A helical minibinder for the strands of an endospore appendage protein

A site built mostly of beta strands poses an awkward chemical problem for a helical binder. Exposed backbone groups need hydrogen-bond partners when water is displaced, and a helix, having largely spent its own backbone internally, must supply them with side chains while also covering the nonpolar patches nearby. The target here is an endospore appendages core domain-containing protein from Bacillaceae.

Target sequence: MCNSGCNACCPPPQIFQEKICGNYVGTGAAVPYWTAPPGGYFSGTFEIFNSSASTGTTTATTISNPPGTLSAAPGNSDSQSVNNPTNFSITANPGDTGTFCIILYKRIAA

Starting binder: KKELERLQKQYEQRQEVQKEVNGFNDEAPRVPKRIVKLGKKATKKWRRRDRRKHRKLRRRAKRLAKKAGKISPQQGENFKIPMEGMLDAMEKK

This is the structural model for those sequences.
């Protein structure tokens, strides 16, 4: 299809969006809630919410460009957008709870 | 068959498993709190009941991880690791 000097001859790649929301329960250690093979997703937005009943701050990290770091005190949220994410992990005190949301973008061949 | 249709189907299946896992995450942490509320004098007896309930929760986590694994092996691990991590932490109590 793209064979001559016309930019409109090459359709842009389609983008597939995934939105993943769930809850977490702290264990005291970092726990992965999402992983993907390298190059599977080109962008993602990661959000955590820490329940107001929690005893401490919840943190989260992503393996991405740049590496993501999130931190939310009880009753608060934090979010970050990153490139090429492959891992999302949440650390919270044992028994602390909250939610997370992840919005992911993947390219699809037209 | 287009790749988009495959991805959409996998995404919808993952969302269904996530709903069941959210229910698991809501239920599992409440088991130790109920035992503590009953008092220290009952602790040894309720620890045996906690172990039985933890085994049931581990079987439920295994079934959910297997269901996610039918979508893909990676989805199986994505759900298995957090559920088992929580159950492991609860056994330390």

All structures and shifts in binding described here are computed, with no experiment to confirm them. The binder's first helix follows the target from Phe16 to Val25, and its third lies along target residues Val25 to Pro37. Edits always refer to the binder, and each mutant is compared with the parent sequence, meaning the best design up to that point.

P29G removes a first-helix proline that rests on target Val25. Predicted binding is essentially unchanged, and the edit is not kept. Glycine only grazes Val25, suggesting that the proline contact contributes little.

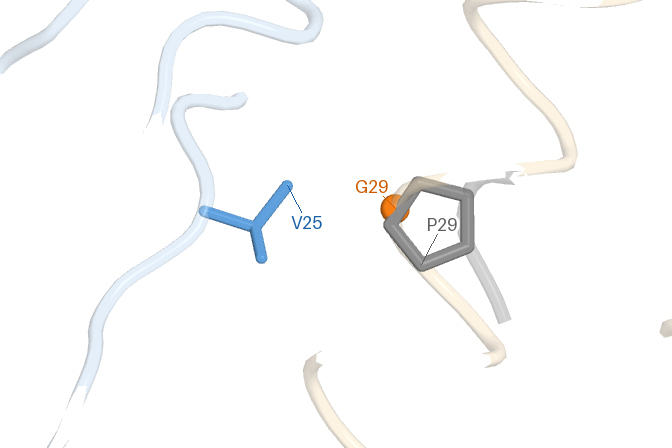
P29G beside target Val25, with the old side chain gray, the new one orange and target residues blue. Dashes in these pictures mark polar contacts in a single prediction; the text goes by what most predictions agree on, which may be fewer bonds.

I81F puts an aromatic ring in the third helix, where isoleucine lies against target Pro32. This mutant is less likely to bind, by the model, and is dropped. No reliable pose emerges, though the ring may be too bulky for the space.

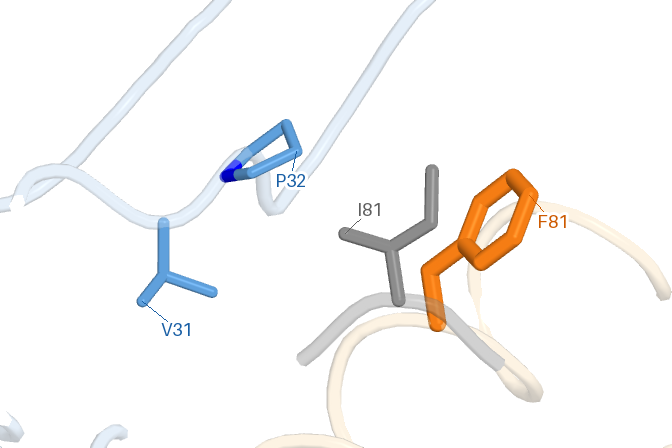
I81F with target Val31 and Pro32.

Q18N shortens a first-helix glutamine lying over target Cys21 and Gly22. The edit is predicted to weaken binding, so glutamine stays. The new contacts are uncertain, but since the amide is preserved, lost reach is a plausible cause.

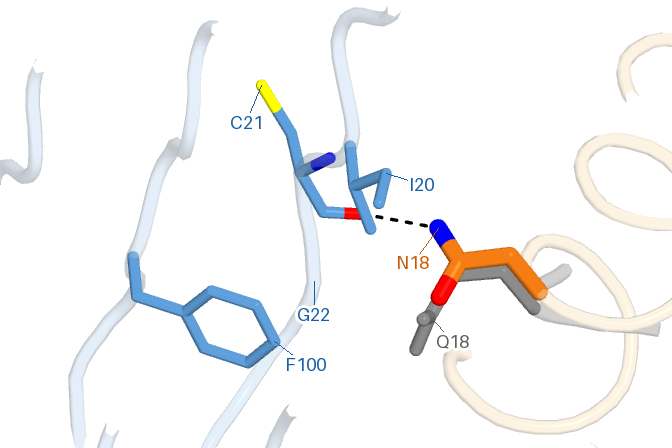
Q18N with target Ile20, Cys21, Gly22 and Phe100.

V21I enlarges a first-helix valine that skims target Asn23, while N78D charges a third-helix asparagine that touches target Trp34 and hydrogen-bonds to Thr35. The mutant is expected to be a weaker binder and is set aside. It has no dependable pose. Aspartate lacks asparagine's hydrogen-bond donor, but either edit could be responsible.

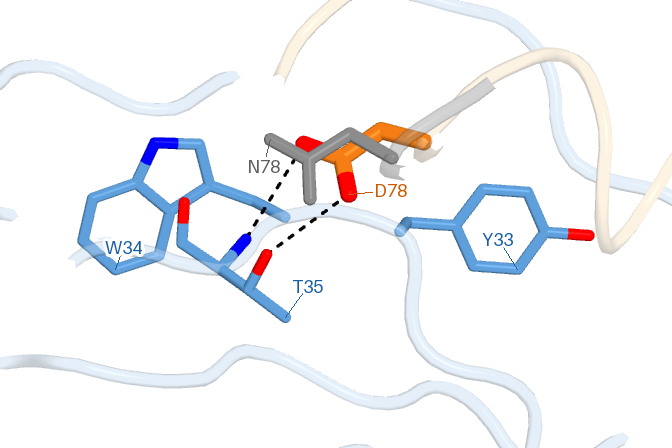
N78D with target Tyr33, Trp34 and Thr35.

P82M replaces a third-helix proline nestled against target Val31 and Tyr33. By the model, this mutant is far less likely to bind, and proline remains. Methionine cannot be placed with confidence; a long side chain probably crowds a spot where the helix runs close to the target.

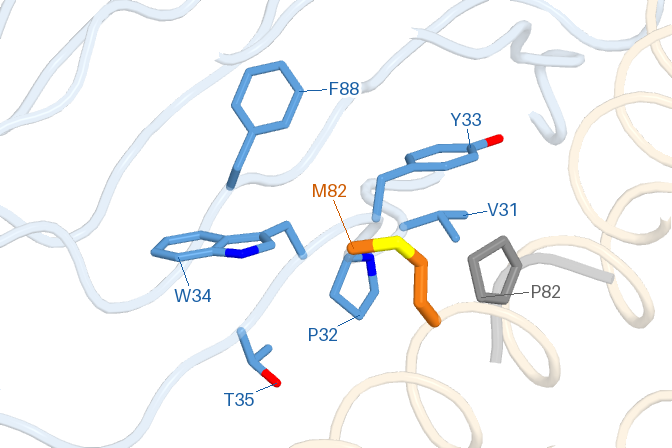
P82M laid onto the earlier design's pose, with target Val31 through Thr35 and Phe88.

D26L, Q74P and M86I come together. In the binder, Asp26 hydrogen-bonds to target Asn23, Gln74 bonds to target Thr35 and touches Ala36 and Pro37, and Met86 covers target Val25. The combination is predicted to weaken binding greatly and is discarded. No trustworthy pose results. Proline removes an amide side chain and could distort the third helix, but its share of the loss is unknown.

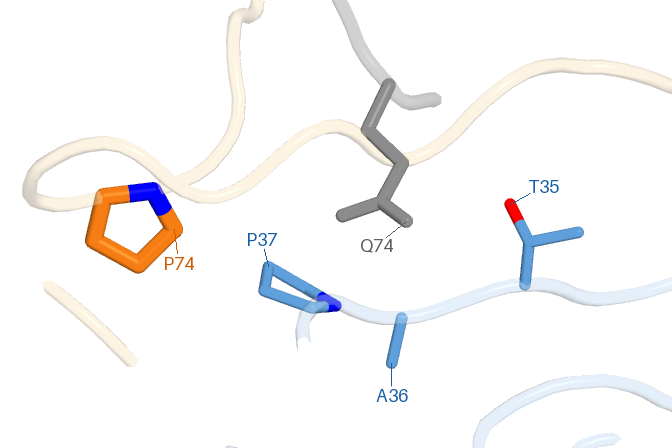
Q74P laid onto the earlier design's pose, with target Thr35, Ala36 and Pro37.

N25M replaces a first-helix asparagine that hydrogen-bonds to target Asn23 and touches Val25. The mutant is expected to be a stronger binder and becomes the parent sequence. Methionine lies against target Tyr24 and Val25, so nonpolar burial seems worth more here than hydrogen bonds that compete with water.

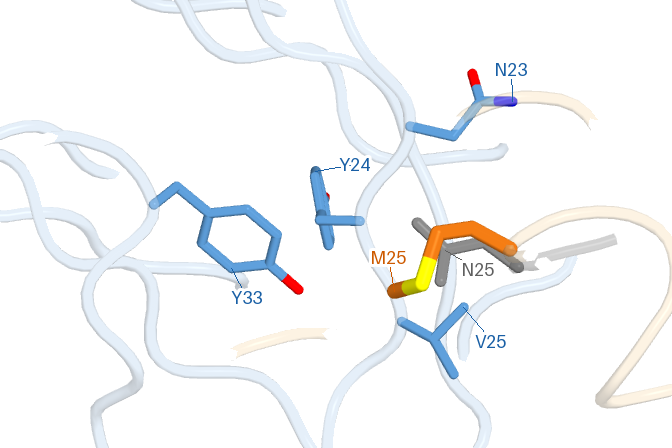
N25M with target Asn23, Tyr24, Val25 and Tyr33.

M25L exchanges that methionine for leucine, alongside P29G over target Val25 and G85A at a third-helix glycine just reaching target Thr27. Predicted binding stays level, and none of the edits is kept. Alanine meets target Val31, but Leu25 and Gly29 only brush the target, and binder Asn22 loses hydrogen bonds. Gains and losses may cancel.

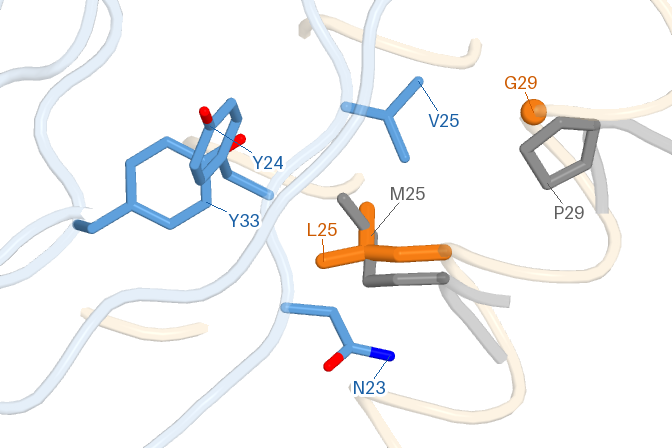
M25L and P29G with target Asn23, Tyr24, Val25 and Tyr33.

P82W puts tryptophan where proline meets target Val31 and Tyr33. A much weaker binder is expected, so the parent sequence stands. The pose is unresolved, but taken with methionine, the result suggests little room at this position.

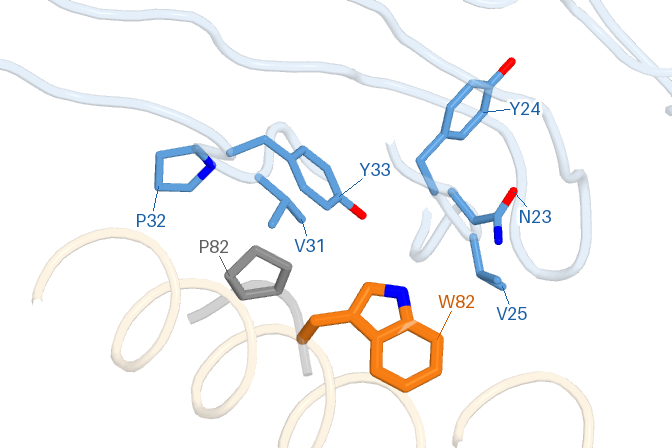
P82W with target Asn23 through Val25 and Val31 through Tyr33.

W46D changes a second-helix tryptophan that has no persistent contact with the target. The edit is predicted to strengthen binding and is carried forward. Aspartate makes no steady contact either, and binder Glu3 leaves target Ile108, so the contacts do not explain the gain.

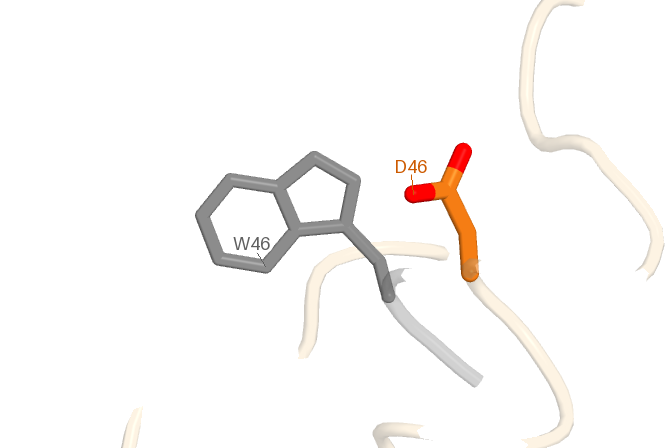
W46D, with no target residue close enough to draw.

Q18F and M86W bring aromatic rings to positions that touch target Cys21 and Val25, respectively. The model makes this mutant far less likely to bind, and it is dropped. With no credible pose, crowding at either site remains a guess.

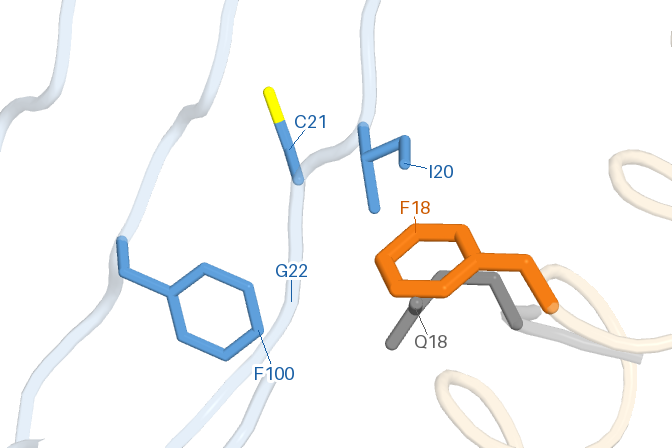
Q18F with target Ile20, Cys21, Gly22 and Phe100.

Q18E charges the glutamine over target Cys21, while D26L replaces an aspartate now only grazing target Asn23. Together they are predicted to weaken binding sharply, and neither is kept. The new glutamate hydrogen-bonds to the Cys21 backbone and leucine hardly reaches Asn23, while binder Gln15 loses its bond to target Lys19. Partly burying a carboxylate may be costly, although the two edits cannot be separated.

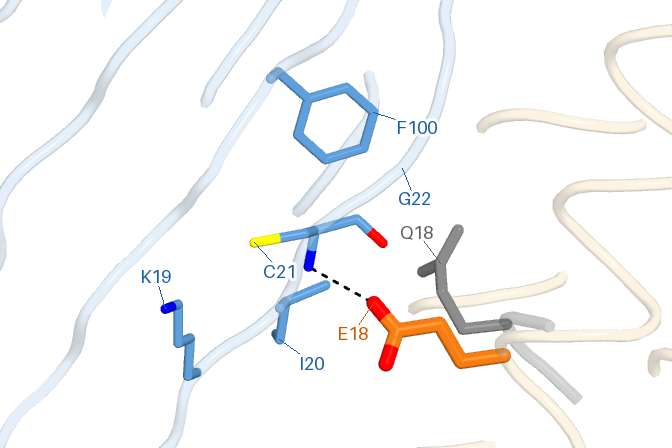
Q18E with target Lys19 through Gly22 and Phe100.

Q18S trims the same glutamine, on target Cys21, to a small hydroxyl side chain. The mutant is expected to be a weaker binder and is set aside. Serine scarcely reaches Cys21, and a new salt bridge from binder Arg14 to target Glu18 apparently cannot compensate. As with asparagine, length seems to matter.

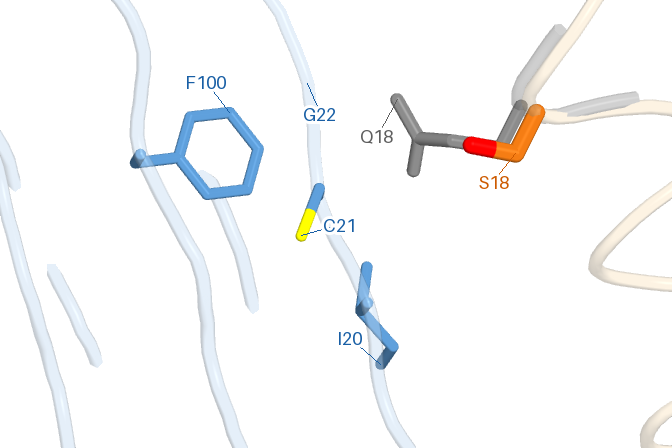
Q18S with target Ile20, Cys21, Gly22 and Phe100.

E3K and K93N alter opposite ends of the binder, neither in steady contact with the target. This mutant is more likely to bind, by the model, and both edits enter the parent sequence. The new residues also lack lasting contacts, leaving the improvement unexplained.

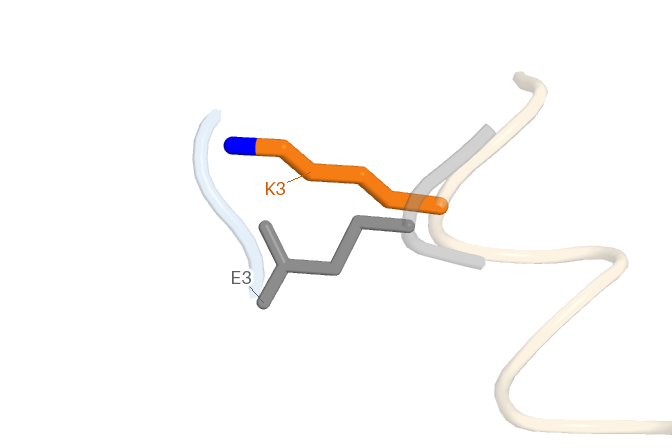
E3K, with no target residue near enough to show.

P29G, P32L and G85A change the proline on target Val25, another first-helix proline with no stable target contact, and the glycine near target Thr27. The set is predicted to strengthen binding and is retained. Binder Leu32 reaches target Pro94 and Gly95, Ala85 meets target Val31, and Asp26 regains its bond to target Asn23, while Gly29 only skims target Val25. Broader nonpolar coverage probably helps. Leucine is a tempting explanation, since the other two edits were neutral alongside M25L, but no mutant isolates it.

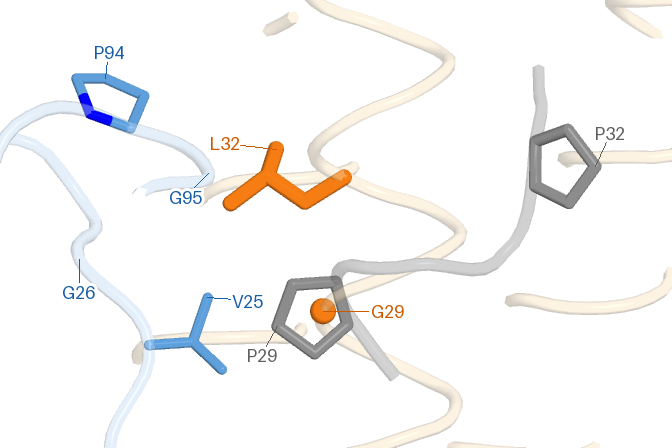
P32L and P29G, the old binder laid onto the new pose, with target Val25, Gly26, Pro94 and Gly95.

D26A removes the aspartate bonded to target Asn23, N78E replaces the asparagine at target Trp34 and Thr35, and P82S changes the proline on target Tyr33. The mutant is about as likely to bind, by the model, and is not adopted. Alanine gives up the hydrogen bond, but glutamate preserves the Thr35 bonds and serine still touches Tyr33. Binder position 82 may need smallness more than proline itself.

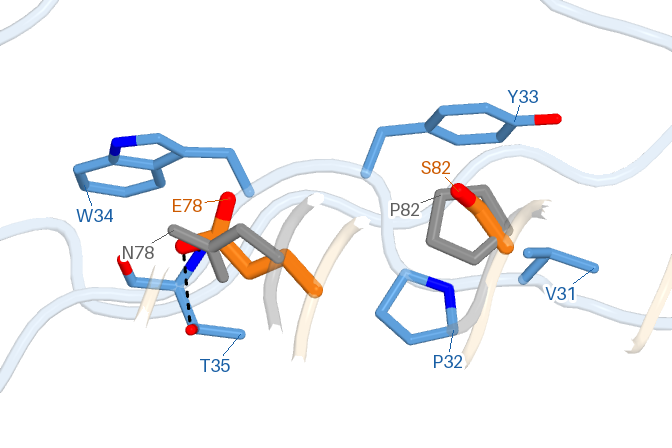
N78E and P82S with target Val31 through Thr35.

Q18Y places tyrosine where glutamine spans target Cys21 and Gly22. A far weaker binder is expected, and glutamine is retained. Tyrosine settles on target Ile20 instead, and binder Arg14 loses its contact there. The ring seems unable to lie along the strand as glutamine does.

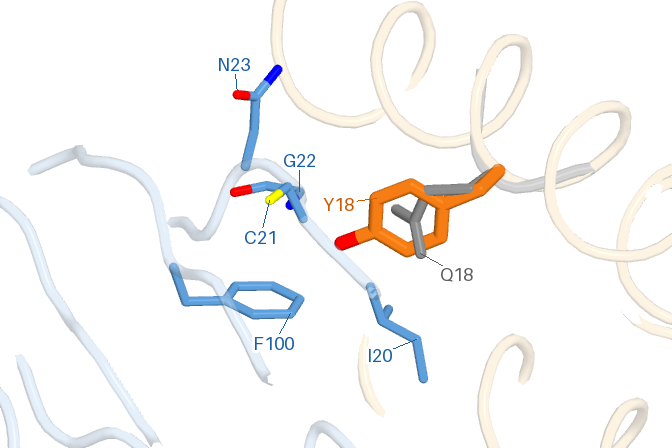
Q18Y with target Ile20 through Asn23 and Phe100.

M86V shortens the third-helix methionine on target Val25. The edit is predicted to strengthen binding and joins the parent sequence. Valine keeps that contact, and elsewhere binder Lys33 gains a hydrogen bond to the backbone of target Ala53. A compact side chain may cover Val25 while sacrificing less flexibility. The similar isoleucine appeared only with D26L and Q74P, which could have masked any benefit.

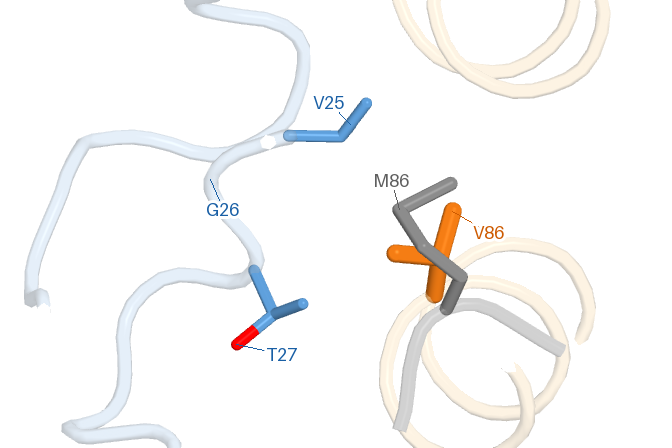
M86V with target Val25, Gly26 and Thr27.

N22D charges an asparagine that lies on target Gly22 and hydrogen-bonds to Asn23, while M25L replaces the methionine now on target Asn23 and Val25. Predicted binding hardly moves, so the parent sequence stands. Both replacements preserve those contacts, which probably explains the tolerance, although binder Asp26 loses its bond to target Asn23.

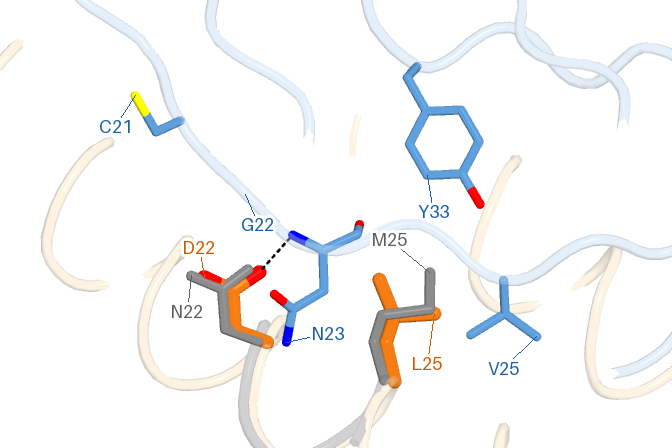
N22D and M25L with target Cys21, Gly22, Asn23, Val25 and Tyr33.

The best design overall carries E3K, N25M, P29G, P32L, W46D, G85A, M86V and K93N. It is expected to be a much stronger binder than the starting design, and its interface is modelled with confidence.

Final binder: KKKLERLQKQYEQRQEVQKEVNGFMDEAGRVLKRIVKLGKKATKKDRRRDRRKHRKLRRRAKRLAKKAGKISPQQGENFKIPMEAVLDAMEKN

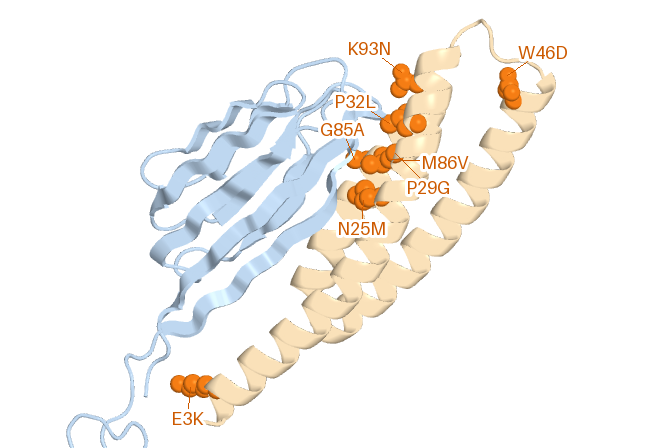
The final complex, with the target pale blue, the binder pale orange and side chains that differ from the start as orange spheres.

The predictions favor a binder that offers polar side chains to the target's strand backbone. Binder Tyr11 and Gln15 bond to target Lys19, binder Asn22 to target Asn23, and binder Gln74 and Asn78 to target Thr35. Aspartate at binder position 22 and glutamate at 78 appear tolerable in the combinations tried. Binder position 18 looks more exacting, preferring glutamine's long, slender, neutral side chain over target Cys21 and Gly22.

Around these polar contacts, the predictions favor nonpolar cover of moderate size: binder Leu4 and Leu7 on target Phe16, Met25 and Val86 on target Val25, Leu32 on target Pro94, Ile81 on target Pro32, and small residues at 82 and 85 against target Tyr33 and Val31. In the binder, they argue against shorter or aromatic residues at 18, phenylalanine at 81 and bulk at 82. On the weaker evidence of combined edits, they also disfavor glutamate at 18, leucine at 26, proline at 74, aspartate at 78 and tryptophan at 86.